Antibody substitutions at a helical site on a Sphingobium DUF6961 protein

An arginine on a helix of the target, a DUF6961 family protein from Sphingobium, met both chains of the starting antibody Fv. All structures and binding outcomes described here came from computation, not experiment.

Target sequence: MEQRQVKWAAASMLLKRHGSDAPLVVATRIGEFASVGNHDGVAMWTAIAACLDKMMRFPSSPAS

Starting Fv: VH: EVQLVESGGGLVQPGGSLRLSCAASGFTVSDYFMNWVRQAPGKGLEWVGQIEVRLAGSTTHYAESVKGRFTISRDDSKNSLYLQMNSLKTEDTAVYYCARLGSDVVVKKAYWGQGTTVTVSS VL: DIVMTQTPLSLSVTPGQPASISCKSSQSLVDLVGDNQLNWVLQKPGQSPQRLIYEASNRSSGVPDRFSGSGSGTDFTLKISRVEAEDVGVYYCMQGYDAYTFGQGTKLEIK

The two are predicted to dock like this:
Amino acid sequence: MEQRQVKWAAASMLLKRHGSDAPLVVATRIGEFASVGNHDGVAMWTAIAACLDKMMRFPSSPAS
Amino acid sequence: EVQLVESGGGLVQPGGSLRLSCAASGFTVSDYFMNWVRQAPGKGLEWVGQIEVRLAGSTTHYAESVKGRFTISRDDSKNSLYLQMNSLKTEDTAVYYCARLGSDVVVKKAYWGQGTTVTVSS
Amino acid sequence: DIVMTQTPLSLSVTPGQPASISCKSSQSLVDLVGDNQLNWVLQKPGQSPQRLIYEASNRSSGVPDRFSGSGSGTDFTLKISRVEAEDVGVYYCMQGYDAYTFGQGTKLEIK
């Protein structure tokens, strides 16, 4: 699975798991990685946050 | 504060029906996936089913032991979760809990109601 | 369905001594972001269940630090460093990877 597909799949999983809390979960993970200086973790979860934001702004069409 | 209060339990004959309710307060029930979990007398915990959040389409999932007989629904105007139980069997005798299990990472806590007892007996 | 197997099913411990409970899943519980979707739940006598550990190793709010979780993939362990009288009850592992499934439970008693 390509990197962009993995991040979209992760965002979808988090949205289904956490619902409206998903943005807070992602923000918490970014903060946790940032607090220990794990730049790779920050980058990964920031990319997931971007995917999640797009999903929540542009939900799937009912016709599909 | 988060609270979950189950009601609607009672004594029912095999083949009968019963509807359980779970009144939620302190959070919006449609924002979290919600679960029913049961426990037969002297036995362990058994997951019954769940309803997904509204953003994910409110899809329901069930354990094989109850599929086709039990239906989970949600009434957002009453902030409540329901379990409709049809074609009840003696093995459905249990305490039934509603629970918010998987969406509490932010506050690091799961929430369970006190349970309501269903007895299926002749 | 994901099958969860606990050992032992019963455990009798002298107060102040450690306890350890094992849980095995029929498939990996590692999700797409690398988190293990394994929870530990305690049901004290006459009470509703309460979650102790989420994502294999994180303590829930208000859970004493004598409780610790470890493991990854299919093999998980709950440890209590010093068992106290209030710790009696039944301990369940519960997977959260695909819906939920509970282990059989481990009854902890004080001897």

The prefixes H: and L: mark the binder's heavy and light chains, and target residues, such as that arginine, R17, have none. Numbering is sequential along each chain. Each trial modified the best design so far, called the baseline.

Trial 1 changed S to A at position H:103 and D to S at H:104, in CDR-H3. The serine had grazed R17, H18 and D21, while the aspartate had no steady partner. Predicted affinity increased, and both substitutions entered the baseline. H:A103 grazed H18, H:S104 rested against V25, and H:V105 gained T28. Removing a charge near hydrophobic V25 may have helped.

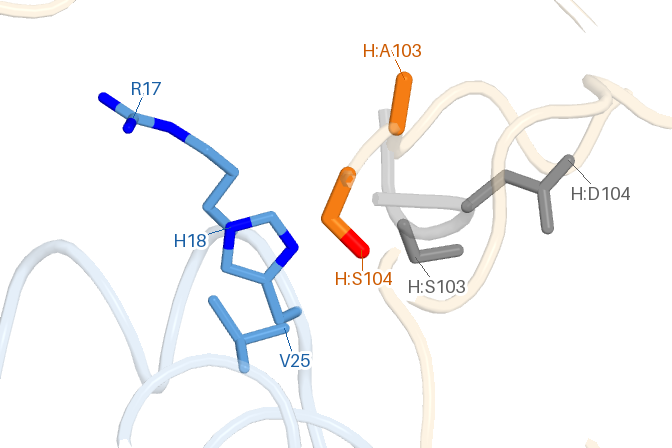
H:103 S to A and H:104 D to S near R17, H18 and V25, with old side chains gray, new ones orange and target residues blue. In every panel, a dashed line is a polar contact in that particular model; the text goes by what most predictions agree on, which may be fewer bonds.

Trial 2 changed Y to L at H:32, A to E at H:56 and L:33 from V to Y. The tyrosine had hydrogen-bonded to D21, the alanine had touched K16, and the valine M13 and W45. In the model, binding appeared impaired. The binder sat differently, with H:L32 on A9, H:E56 at R4 and W8, and L:Y33 at Q3 and K7. These contacts presumably repaid the lost ones poorly.

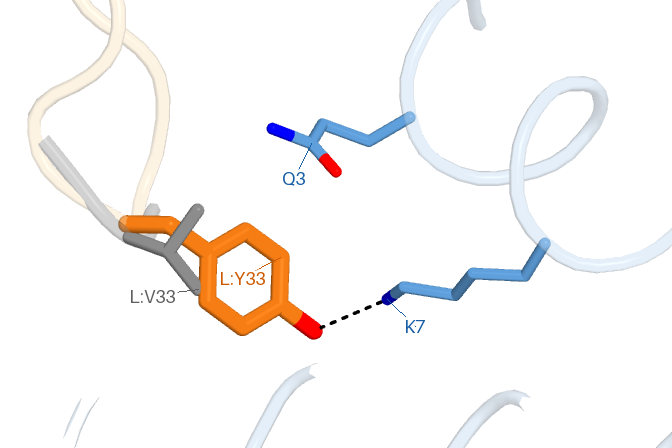
L:33 V to Y near Q3 and K7, with the designs superposed.

Trial 3 changed D to S at H:31, which hydrogen-bonded to S20, and V to I at H:105, which lay against T28. The pair was expected to leave the complex about as strong. H:S31 kept only the backbone-to-backbone bond, which perhaps sufficed, and H:I105 still met T28.

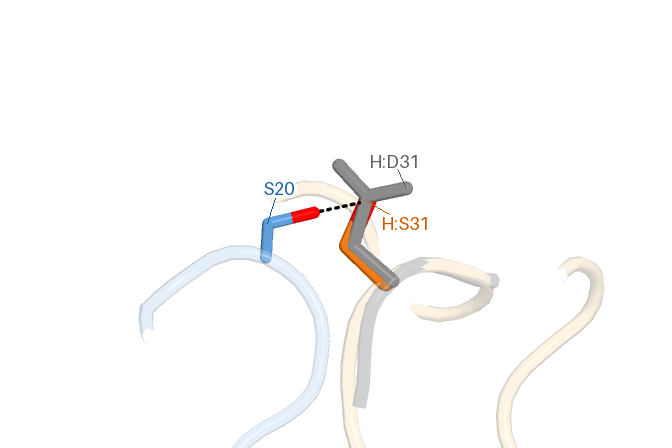
H:31 D to S beside S20.

Trial 4 changed A to S at H:103, which grazed H18, and V to I at H:105, on T28. Predicted affinity roughly matched the baseline. The serine gained a backbone hydrogen bond with H18, apparently worth little here, and the isoleucine retained T28.

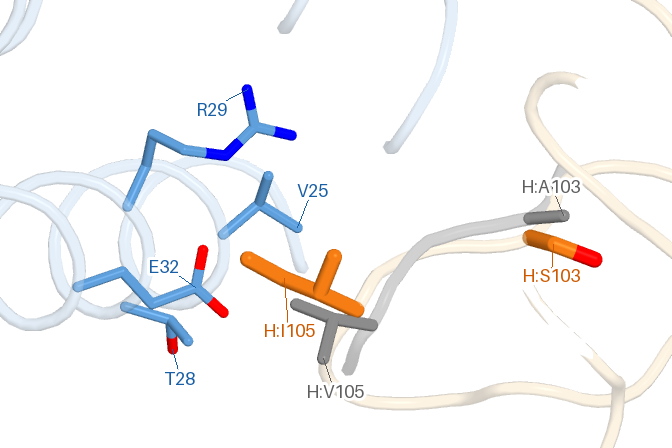
H:105 V to I and H:103 A to S, with V25, T28, R29 and E32.

Trial 5 changed E to W at H:52 and A to Q at H:56, both against K16, plus D to E at L:31, which touched M13 and salt-bridged R17. Modelled binding appeared severely impaired, and no reliable pose emerged. Crowding at K16 or a displaced salt bridge could have been responsible.

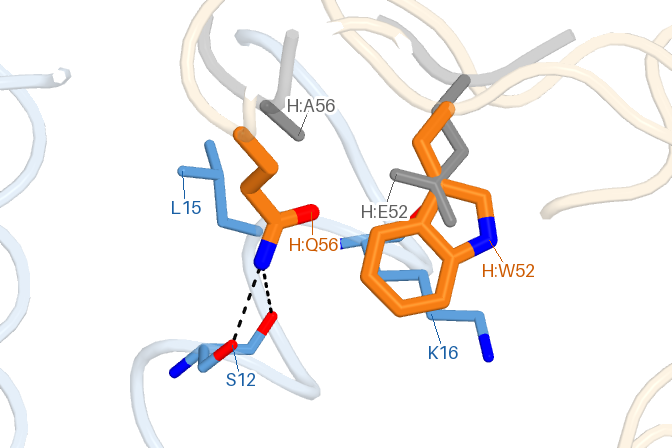
H:56 A to Q and H:52 E to W near S12, L15 and K16.

Trial 6 changed D to S at H:31, the partner of S20, and V to L at L:33, against M13 and W45. This was expected to weaken the complex. The binder's placement became uncertain. Since H:S31 had been tolerated in trial 3, the longer leucine was the likelier cause.

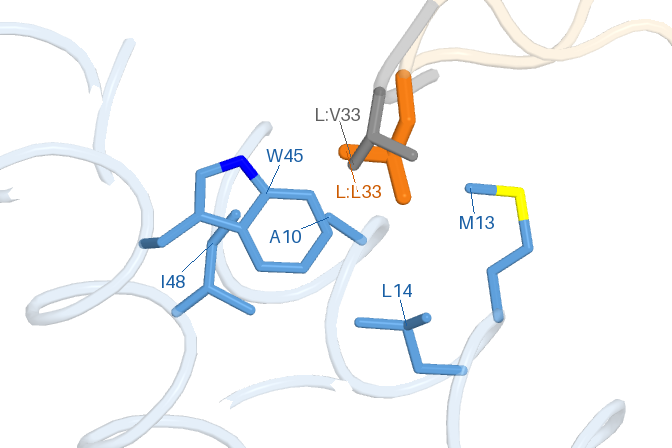
L:33 V to L near M13, W45 and I48.

Trial 7 changed S to D at H:104, L to I at L:32 and V to F at L:33. The serine had touched V25, the leucine A9, A10 and M13, and the valine M13 and W45. Predicted affinity fell sharply, leaving no dependable pose. Reshaped CDR-L1 side chains may have fitted the hydrophobic patch badly, and the restored charge may have contributed.

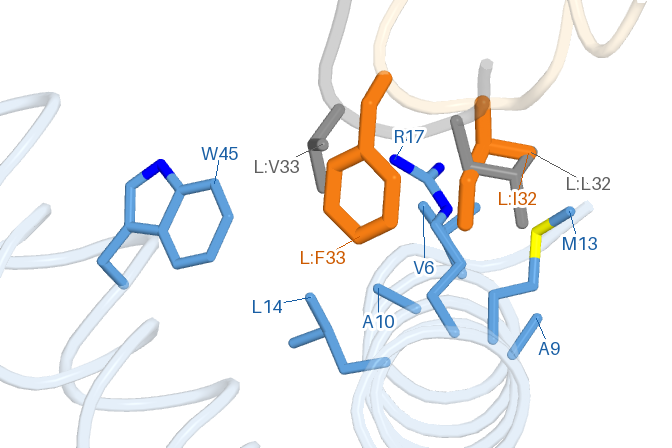
L:33 V to F and L:32 L to I near A9, A10, M13 and W45.

Trial 8 changed V to F at H:53, which brushed L15 and G19 from CDR-H2, and V to T at H:105, on T28. Binding appeared reduced in the model. The phenylalanine packed against L15 and G19, while the threonine only skimmed T28 and E32. Looser CDR-H3 packing possibly outweighed the gain.

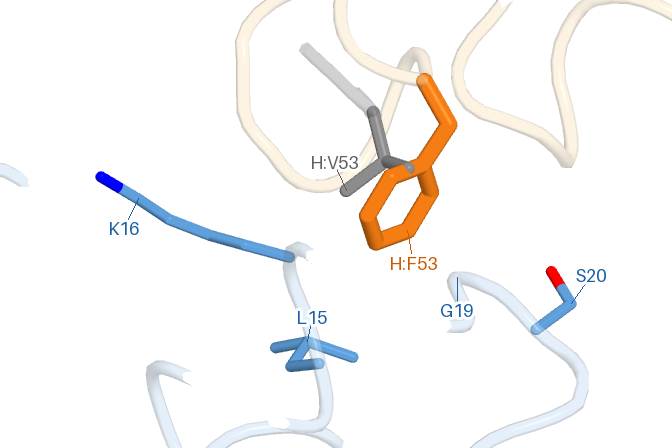
H:53 V to F near L15 and G19.

Trial 9 changed D to E at L:31 and Q to E at L:37, which had respectively salt-bridged and leaned on R17. The pair was expected to weaken the complex greatly. No trustworthy pose was found, suggesting that geometry around R17 mattered more than added negative charge.

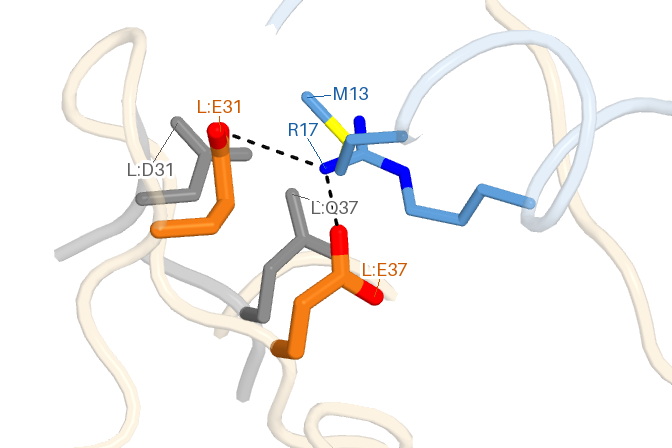
L:31 D to E and L:37 Q to E near M13 and R17.

Trial 10 changed V to L at L:33, against M13 and W45, and Q to S at L:37, against R17. Predicted affinity dropped far below the baseline, and the pose was unresolved. Leucine may again have fitted poorly, while serine was probably too short to support R17.

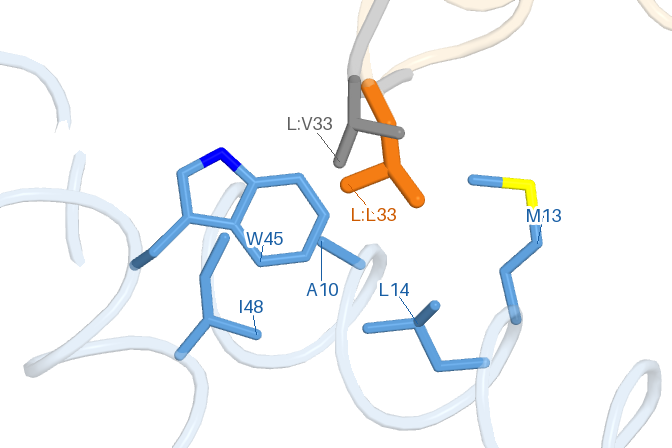
L:33 V to L beside A10, M13 and W45.

Trial 11 changed R to Y at H:54, which lacked a steady partner, and L to T at H:55, which lay on L15 and P59. Modelled binding appeared essentially unaffected. The tyrosine grazed P59 and the threonine grazed L15 and P59, suggesting a tolerant edge of the interface.

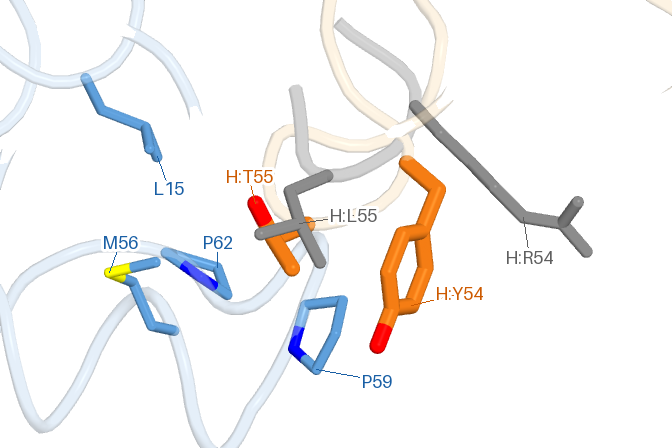
H:55 L to T and H:54 R to Y near L15, M56 and P59.

Trial 12 changed L to I at H:55, S to L at H:104 and D to E at L:35. The leucine had touched L15 and P59, the serine V25, and the aspartate had salt-bridged R29. The set was expected to weaken the complex substantially. The binder could not be placed reliably, perhaps because of bulk at H:104 or a lengthened acid at R29.

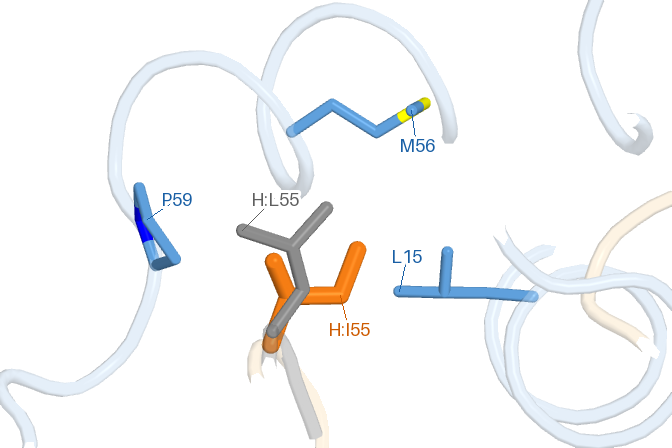
H:55 L to I near L15, M56 and P59, with the designs superposed.

Trial 13 changed F to G at H:33, A to S at H:103 and V to I at H:106. The phenylalanine had rested on K16, the alanine had grazed H18, and the valine had met D21, L24 and V25. Predicted affinity rose greatly, and all three entered the baseline. H:G33 only brushed K16, H:S103 made a backbone hydrogen bond with H18, H:I106 settled on L24, and H:V53 packed against L15. Losing the ring may have let the heavy chain seat better, although no substitution was isolated.

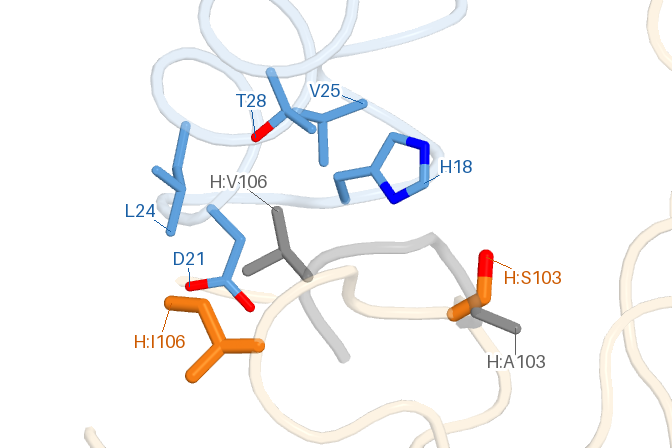
H:106 V to I and H:103 A to S near H18, D21, L24 and V25.

Trial 14 changed Y to I at H:32, L to H at H:55 and L to F at L:32. The tyrosine had hydrogen-bonded to D21, H:L55 had touched L15 and M56, and L:L32 had covered A9, A10 and M13. In the model, binding appeared strongly impaired. H:I32 met H18 instead of D21, while the others kept their partners. The lost hydrogen bond was one plausible cost.

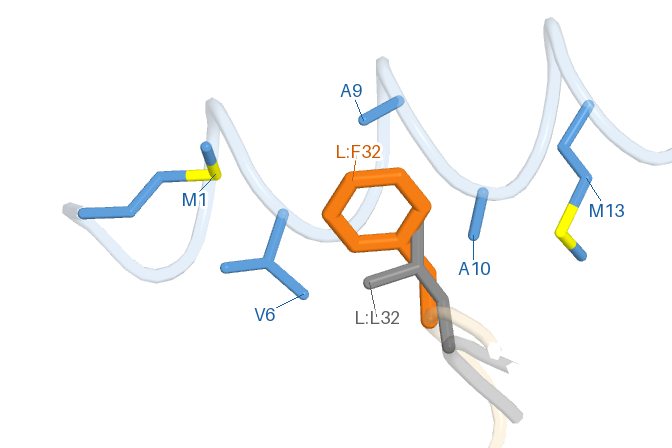
L:32 L to F near A9, A10 and M13.

Trial 15 changed V to L at H:105, on T28, and L to F at L:32, on A9, A10 and M13. A much weaker complex was expected. H:L105 moved to R29, and L:F32 kept the same partners. The contacts did not explain so large a loss, though the phenylalanine shared with trial 14 was suspect.

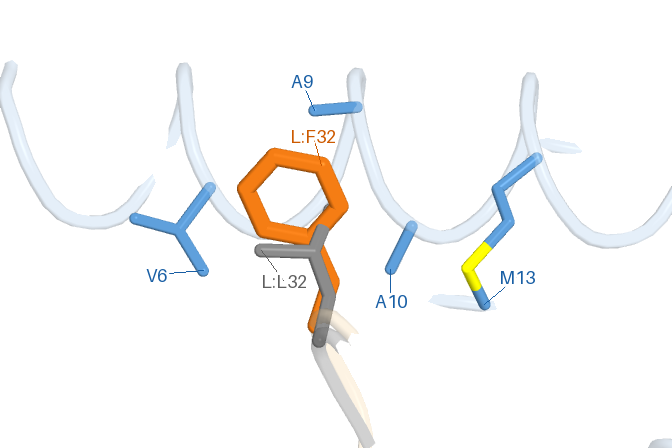
L:32 L to F beside V6, A9, A10 and M13.

Trial 16 changed Y to R at H:32 and S to Y at H:103, hydrogen-bond partners of D21 and H18 respectively. Predicted affinity decreased. The arginine salt-bridged D21 and bonded to the H18 backbone, while the tyrosine kept the backbone bond and lay against R17 and H18. CDR-H3 gained further packing, but H:D31 lost a hydrogen bond to S20, hinting that CDR-H1 had been disturbed.

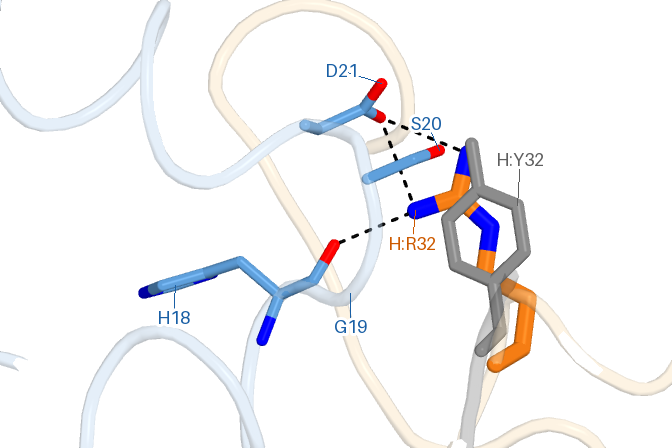
H:32 Y to R near H18, S20 and D21.

Trial 17 changed D to S at H:31, on S20, L to I at H:55, on L15 and M56, and V to E at H:105, on T28. Modelled binding appeared little changed, and the baseline stood. H:S31 kept the hydrogen bonds to S20 and H:I55 kept its partners, but H:V53 lost L15. H:E105 salt-bridged R29, a gain possibly offset by the like charge of nearby E32.

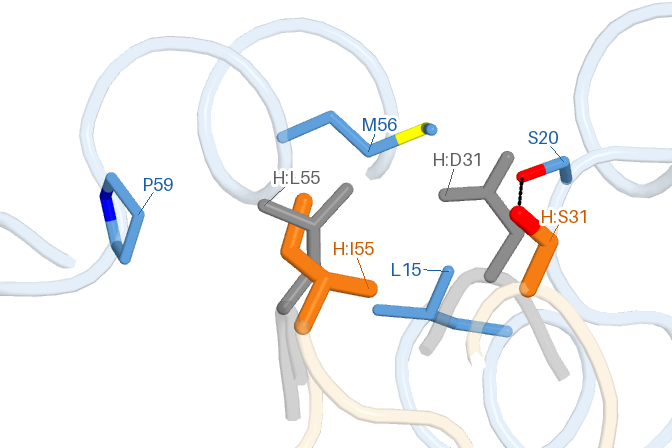
H:55 L to I and H:31 D to S near L15, S20 and M56.

The best design came from trial 13 and was predicted to bind far better than the start. It carried F to G at H:33, D to S at H:104 and V to I at H:106, with H:103 back to serine.

Final Fv: VH: EVQLVESGGGLVQPGGSLRLSCAASGFTVSDYGMNWVRQAPGKGLEWVGQIEVRLAGSTTHYAESVKGRFTISRDDSKNSLYLQMNSLKTEDTAVYYCARLGSSVIVKKAYWGQGTTVTVSS VL: DIVMTQTPLSLSVTPGQPASISCKSSQSLVDLVGDNQLNWVLQKPGQSPQRLIYEASNRSSGVPDRFSGSGSGTDFTLKISRVEAEDVGVYYCMQGYDAYTFGQGTKLEIK

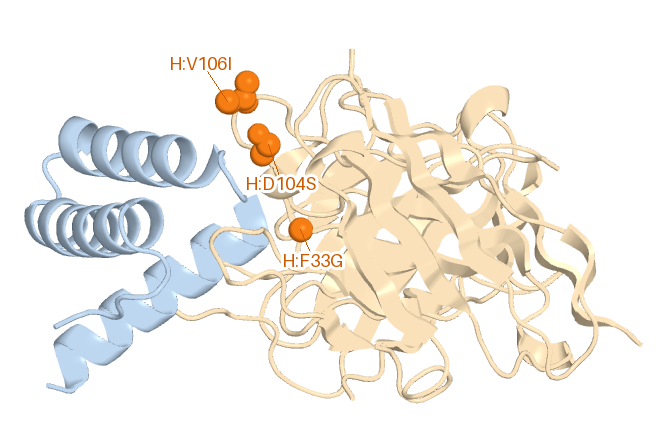
The final complex, with the target pale blue, the binder pale orange and side chains that differ from the start as orange spheres.

The predictions favored keeping CDR-L1 intact: aliphatic L:L32 and L:V33 on the patch around M13, short acids at L:31 and L:35 for R17 and R29, and L:Q37 against R17. In the heavy chain they favored H:Y32 at D21, H:E52 and small H:A56 at K16, backbone hydrogen bonds at H:31 and H:103, and aliphatic H:V53 and H:L55 on L15. The preferred combination also had glycine at H:33, a small neutral residue at H:104 and isoleucine at H:106, against L24. Positions H:31, H:54, H:55 and H:105 tolerated some variation. Designs with larger residues at L:33, reshaped ones at L:32, longer light-chain acids or no tyrosine at H:32 were consistently predicted to bind less well, although each of these substitutions was tried only alongside others.